Changing a nanobody against a BED-type domain

We start with a nanobody of 120 residues, modelled against a BED-type domain-containing protein from the fungal order Agaricales. It sits with its CDR3 loop and part of its framework against the target, with CDR1 and CDR2 adding further contact.

Starting design: QVQLQESGGGLVQAGGSLRLSCAASGSIFRIMLMGWYRQAPGKQRELVAHSGTGGSTDYADSVKGRFTISRDNAKNTVYLQMNSLKPEDTAVYYCNALALTSGFRLRSYWGQGTQVTVSS

Target, which may be one domain of the full protein: MQGIQYRFPSDKFEVALRKVTANSDPEWRIKCLDCPGKLFKPGPGETLSNFEVHLRNKTHRRVVEKRVAATSSGS

Here is the predicted structure of the unmutated complex.
């Protein structure tokens, strides 16, 4: 099984820190750069499974495809 | 399977400068966020600065204008330039990375810490 960047090469995302505590690892969220205002919690085992559900969403795919088409046709 | 190696700590006079480095190695698919935390004796660990893959940076209010984080993605290395150091900056500084090791999980990794001591 190949990683998320290979399976979704056109998608843009970043890590955002949600909570920083003294005695635990930083709580993180995934921020989708194509869908502002959406942050995705870790899936079971600190996986990206919740974010991957979003990546497969038809509305999200449409937004990404529009951006990619706009950047490609700008020649 | 990711190791972080910190360097650059030490003893410095107030007003001086230090540059910390942290290099990541091991089974790394992609590092999403690297940053620096610090913990003084008897105090809670606090975020100092972090840098994301897109070049975004964030700083604790107490270090803004004095500390600069930078990142060399080709070397999986983050730097912290610390200027105008104050005795209040005395702490153990820890490097942290949030990394994709297999492309499926985002894991947190910590360095062993490097002591920074600022004398008056």
């Amino acid at each position: 099984m190949q990683g998320i960047q290979y399976r979704f090469p056109s998608d843009k995302f970043e890590v955002a820190l949600r909570k920083v505590t003294a005695n635990s690892d930083p709580e993180w969220r995934i921020k989708c750069l194509d869908c502002p205002g959406k942050l995705f919690k870790p899936g079971p085992g600190e996986t990206l499974s919740n974010f991957e559900v979003h990546l497969r969403n038809k509305t999200h795919r449409r937004v990404v495809e529009k951006r990619v088409a706009a950047t490609s046709s700008g020649s | 399977q990711v190791q972080l190696q910190e360097s650059g700590g030490g003893l410095v006079q107030a007003g001086g400068s230090l540059r910390l480095s942290c290099a990541a190695s091991g089974s790394i698919f992609r590092i999403m966020l690297m940053g620096w935390y610090r913990q003084a004796p008897g105090k809670q660990r606090e975020l100092v600065a972090h840098s994301g893959t897109g070049g975004s940076t964030d700083y604790a209010d107490s270090v803004k204008g004095r500390f600069t984080i930078s990142r060399d993605n080709a070397k999986n290395t983050v730097y912290l330039q610390m200027n105008s150091l104050k005795p209040e900056d005395t702490a153990v500084y820890y490097c942290n990375a949030l990394a994709l090791t297999s492309g499926f999980r985002l894991r947190s990794y910590w360095g062993q810490g490097t002591q920074v001591t600022v004398s008056s």

All structures and binding outcomes here are computed predictions, not measurements. Numbering is sequential along each chain, with no antibody scheme, and residues belong to the binder unless I call them the target's.

At the outset, Met32 and Leu33 cover a target strand carrying Phe13, Val15 and Leu17. Leu98 and Leu106 meet target Trp28, while the CDR3 backbone hydrogen-bonds to target Ile4, Glu46 and Leu48.

Our first mutant carries R30E, M32E and G103D, and computed binding goes up. Arg30 only grazes target Gln5, whereas Glu30 rests against target Gly3 and hydrogen-bonds to the backbone of target Ile4. Glu32 keeps contact with target Val15 and trades target Phe13 for Ile4, while Asp103 loses glycine's backbone bond. Carboxylates can accept bonds from exposed backbone amides, so CDR1 may now fit the target's N-terminus better. All three changes enter the running best.

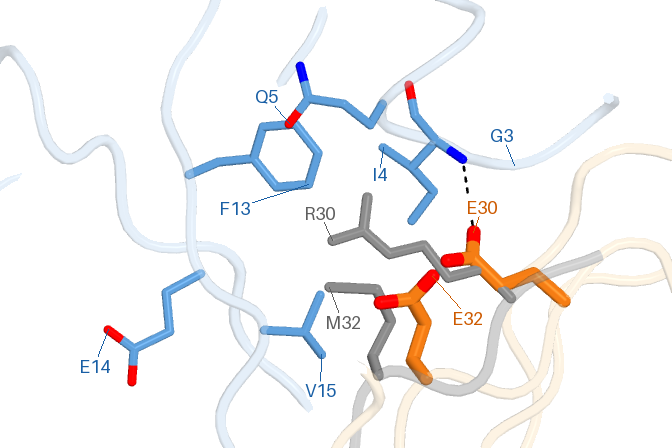
M32E and R30E near target Gly3, Ile4, Phe13 and Val15, with old side chains gray, new ones orange and target residues blue. Dashes in these pictures mark polar contacts in a single prediction; the text counts only contacts that most of the models share.

Next come E30Y, H50Y, L98M and S108M, with a large predicted loss. The changes replace Glu30 at the target's N-terminus and Leu98 against target Trp28. Either could matter, but the mutant cannot be placed reliably, so we have no new contacts to inspect. We keep the running best.

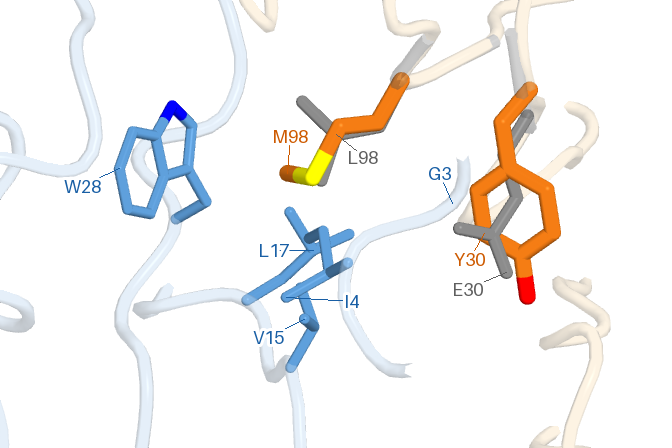
E30Y and L98M, overlaid on the earlier pose, with target Gly3, Ile4 and Trp28.

Together, H50Y, G52N, S56T and F104M are predicted to boost binding. Where His50 skims target Leu17, Tyr50 lies against both that leucine and target Ala16. Gly52 and Ser56 lack steady partners; now Asn52 hydrogen-bonds to the backbone of target Val15, and Thr56 to target Glu14. Met104 retains phenylalanine's contact with target Arg7 but not Leu48. The gain plausibly comes from CDR2 matching both the polar and hydrophobic parts of the target strand, although H50Y also appears in the preceding loss. We carry all four forward.

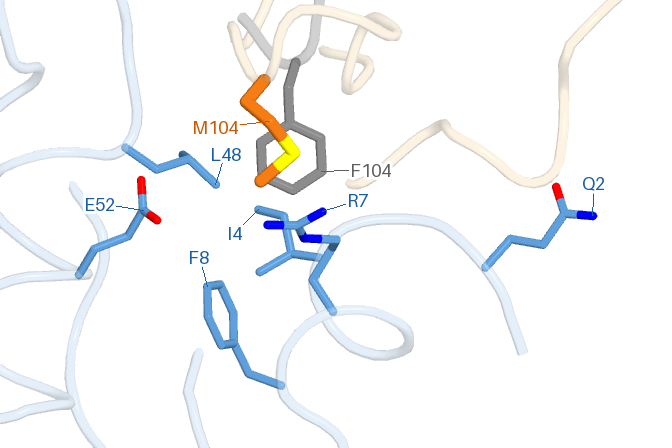
F104M with target Ile4, Arg7, Phe8 and Leu48.

With L33Y, Y50R and N96H, predicted affinity decreases. Tyr33 gains a hydrogen bond to the backbone of target Val15, and His96 meets target Pro26 more fully, but positions 33 and 50 both lose target Ala16. Close packing over the strand may be worth more than those additions. The running best stands.

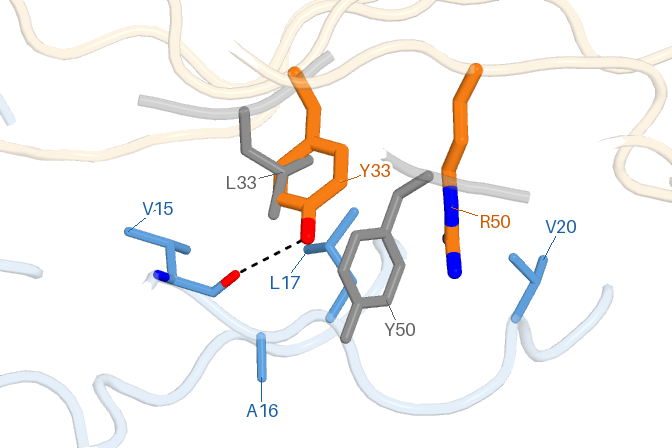
L33Y and Y50R beside target Val15, Ala16 and Leu17.

For E30I, Y50H and D58N, computed binding goes down sharply. Isoleucine cannot make Glu30's side-chain bond to the backbone of target Gly3, histidine offers a smaller ring, and asparagine cannot keep Asp58's salt bridge with target Lys19. These are only possible causes, since no dependable complex emerges.

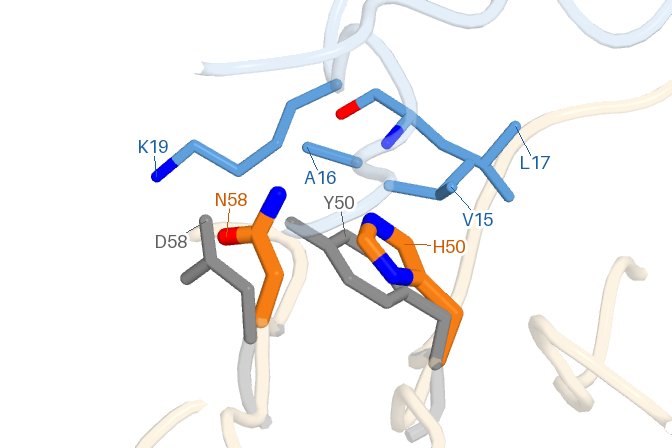
Y50H and D58N, overlaid on the earlier pose, with target Ala16, Leu17 and Lys19.

The combination L33M, Y50F, Y59K and L106N is predicted to diminish binding greatly, and its position on the target is uncertain. In the running best, Leu106 nestles among target Ile4, Trp28 and Leu48. A polar amide probably suits that greasy patch poorly, though two residues covering the strand change as well.

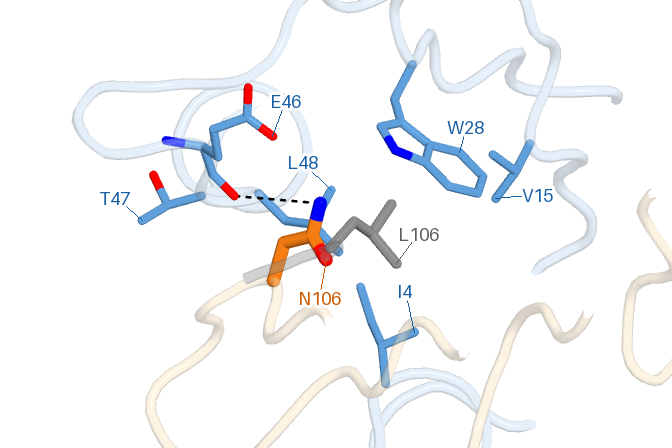
L106N among target Ile4, Trp28, Glu46 and Leu48.

Now take F29Y, M104E, L106N and S108V, which give a large predicted loss and no trustworthy arrangement. Met104's contact with target Arg7 might seem to invite a glutamate, but any benefit is hidden here. The change shared with the previous mutant is L106N, which adds to our suspicion without isolating it.

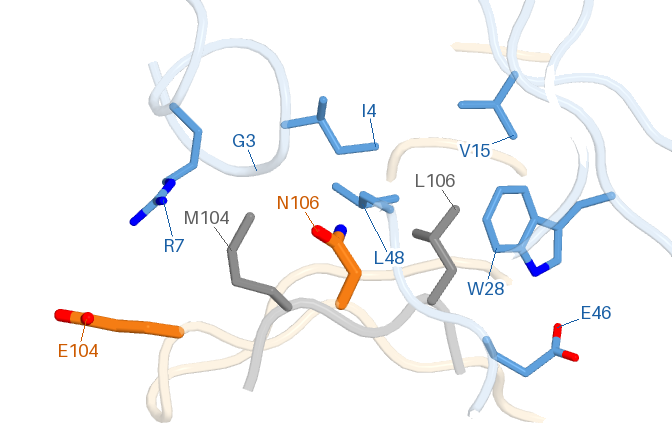
L106N and M104E, overlaid on the earlier pose, with target Ile4, Arg7, Trp28 and Leu48.

With I28S, I31P and G54T, predicted affinity increases. None of the old residues holds a steady contact. Ser28 now pairs its backbone with that of target Met1, and Thr54 both touches and hydrogen-bonds to target Glu14, a natural partner for a hydroxyl. Pro31 has no steady partner, though it may stiffen CDR1. Tyr50 also gains a bond to the backbone of target Leu17. This mutant becomes the running best.

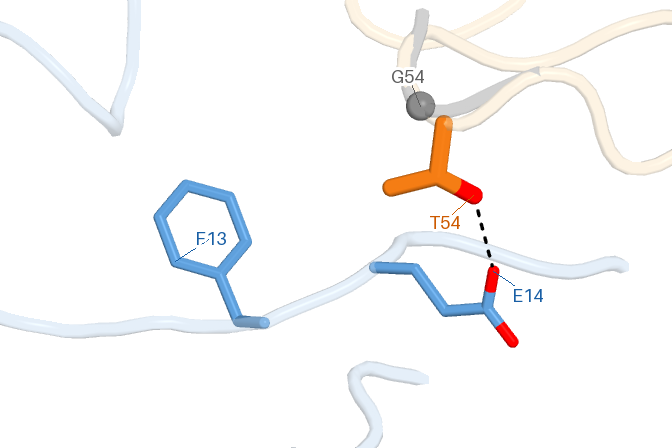
G54T beside target Phe13 and Glu14.

The changes E30I, N52S and S102G bring a steep predicted loss. Ile30 gives up the bond to target Gly3. Ser52 still bonds to target Glu14 but, perhaps because it lacks asparagine's amide, misses the backbone of target Val15. Position 102 has little contact to lose. Ser28 and Glu32 also lose their bonds, suggesting a wider loosening of CDR1.

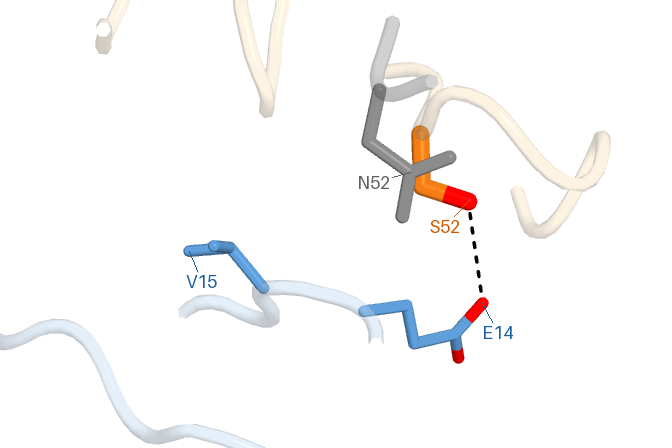
N52S with target Glu14 and Val15.

When we make E30F, E32F, Y50L and L100I, computed binding goes far down, and the model cannot settle on a placement. The side chains removed at 30, 32 and 50 all hydrogen-bond to target backbone, which their hydrophobic replacements cannot do. Isoleucine's different branching might also disturb Leu100's fit against target Ile4 and Leu48.

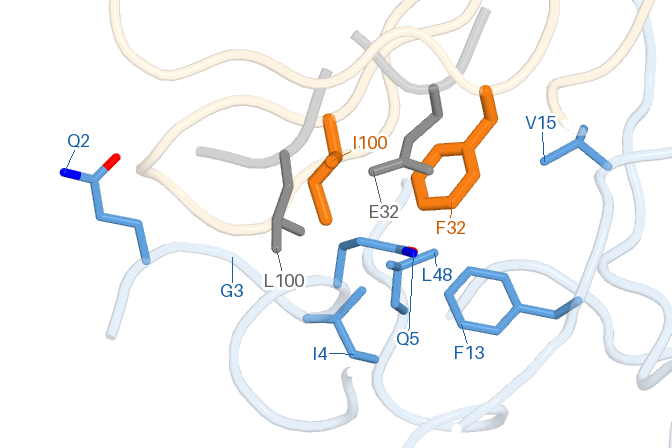
E32F and L100I near target Ile4, Val15 and Leu48.

A mutant with S28G, E32M, S102P and M104Q is predicted to diminish binding. Gly28 loses the backbone pairing with target Met1, and Met32 keeps target Val15 but releases Ile4. Gln104 leaves target Arg7 and Phe8 for the target's Met1, Gly3 and Ile4 backbone, while Pro102 stays marginal. The whole binder shifts, so the loss is hard to assign, though a looser CDR1 would fit.

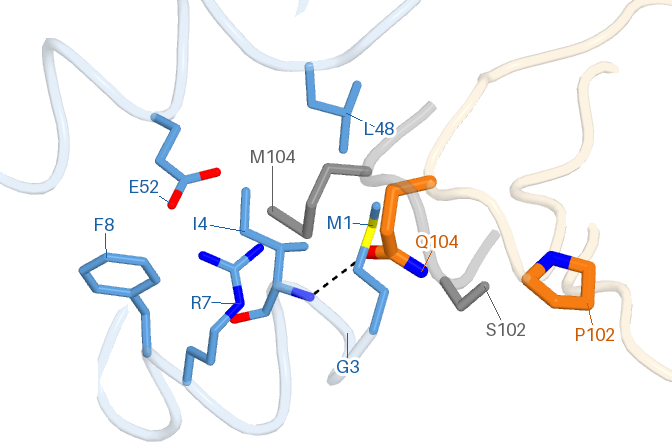
M104Q and S102P with target Met1, Gly3, Ile4, Arg7 and Phe8.

Next come N52W, L98A, L100R and L106G, and the predicted loss is large. Alanine and glycine strip away two leucine side chains that meet target Trp28, arginine brings a charge where Leu100 meets target Ile4 and Leu48, and tryptophan replaces the amide that bonds to the strand. Much of the hydrophobic contact is presumably gone, but the complex is too uncertain to confirm it.

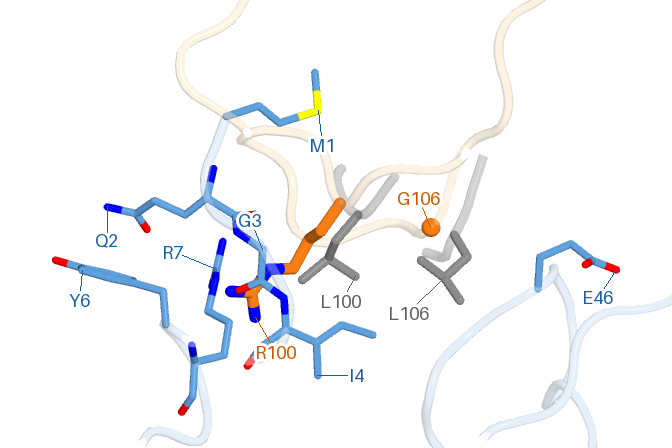
L100R and L106G, overlaid on the earlier pose, with target Gly3, Ile4, Arg7 and Glu46.

For E30I, Y50H and S102P, predicted affinity decreases. Ile30 exchanges the bond to target Gly3 for contact with target Met1 and a backbone bond to target Gln2, while Ser28 and Phe29 lose their hold on that methionine. His50 still touches target Leu17 but lacks tyrosine's hydrogen bond and its contact with target Ala16. Pro102 has no lasting partner. The new contacts apparently do not repay the old.

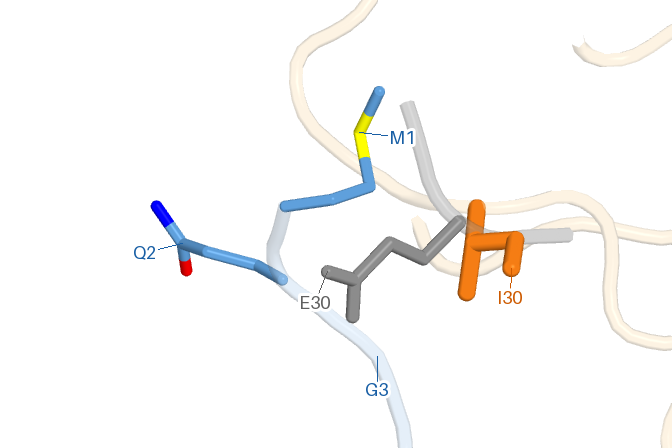
E30I beside target Met1, Gln2 and Gly3.

Together, S28Y, E30Y, N52K and Y109L send computed binding sharply down. Tyr30 spreads over the target's first three residues but drops glutamate's hydrogen bond, and Tyr28 loses the backbone pairing with target Met1. Lys52 forms a salt bridge with target Glu14 yet forfeits the bond to target Val15, while position 109 loses only a glancing contact. Bonds to the target's backbone may matter more here than extra bulk or a charge pair.

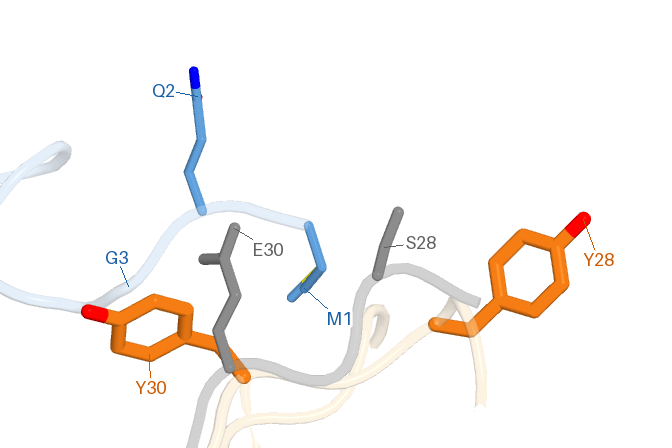
E30Y and S28Y with target Met1, Gln2 and Gly3, the old binder overlaid on the new pose.

The changes Y50R, T54L, L98N and L106H are predicted to diminish binding greatly. Two leucines facing target Trp28 become polar, while the threonine facing target Glu14 loses its hydroxyl and Tyr50's ring is removed. The chemistry looks mismatched in both directions, though we have no reliable structure to check.

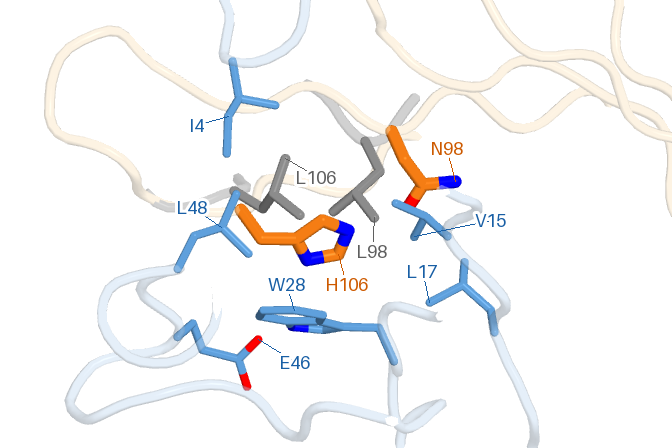
L106H and L98N near target Ile4, Val15, Trp28 and Leu48.

With L33P, T54N and L106N, predicted affinity decreases steeply, and the placement is again unclear. Proline may distort the stretch where Leu33 covers target Val15, Ala16 and Leu17. Asparagine could in principle preserve Thr54's bond to target Glu14, but at 106 it once more replaces a well-enclosed leucine with a polar group.

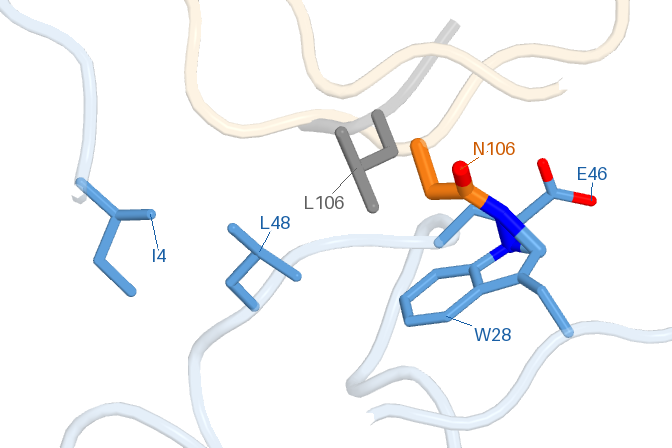
L106N with target Ile4, Trp28, Glu46 and Leu48.

The overall best is therefore the mutant that adds I28S, I31P and G54T to the earlier R30E, M32E, G103D, H50Y, G52N, S56T and F104M. It shows a large predicted gain over the start, with a confidently modelled interface.

Final design: QVQLQESGGGLVQAGGSLRLSCAASGSSFEPELMGWYRQAPGKQRELVAYSNTTGTTDYADSVKGRFTISRDNAKNTVYLQMNSLKPEDTAVYYCNALALTSDMRLRSYWGQGTQVTVSS

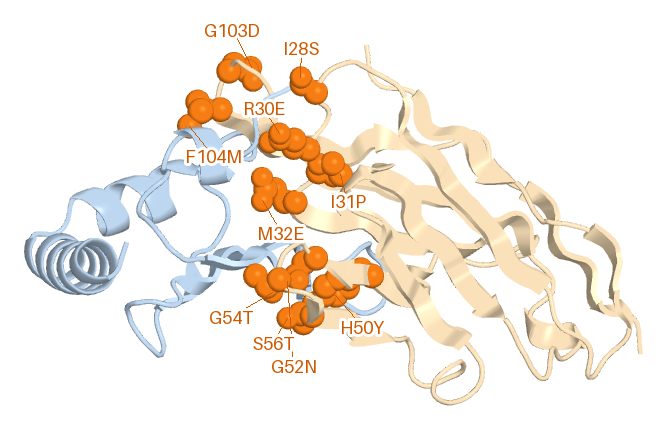
The final complex, with the target pale blue, the binder pale orange and side chains that differ from the start as orange spheres.

So what does this target want? Because changes always come in groups, each position's role is an inference. The predictions favor a hydrophobic core in CDR3, with leucines at 98, 100 and 106 covering target Ile4, Trp28 and Leu48. Along the target strand they favor Leu33 and Tyr50 over its nonpolar side chains, an amide at 52 reaching its backbone, and hydroxyls at 54 and 56 around its Glu14. At the target's N-terminus they favor glutamates at 30 and 32 accepting backbone hydrogen bonds, with Ser28 pairing alongside.

They disfavor making the core leucines polar or tiny, above all Leu106, whose every replacement accompanies a large predicted loss. They also disfavor hydrophobic residues at 30 and 32, and giving up Tyr50 or Asn52, even when the substitute brings a new contact of its own.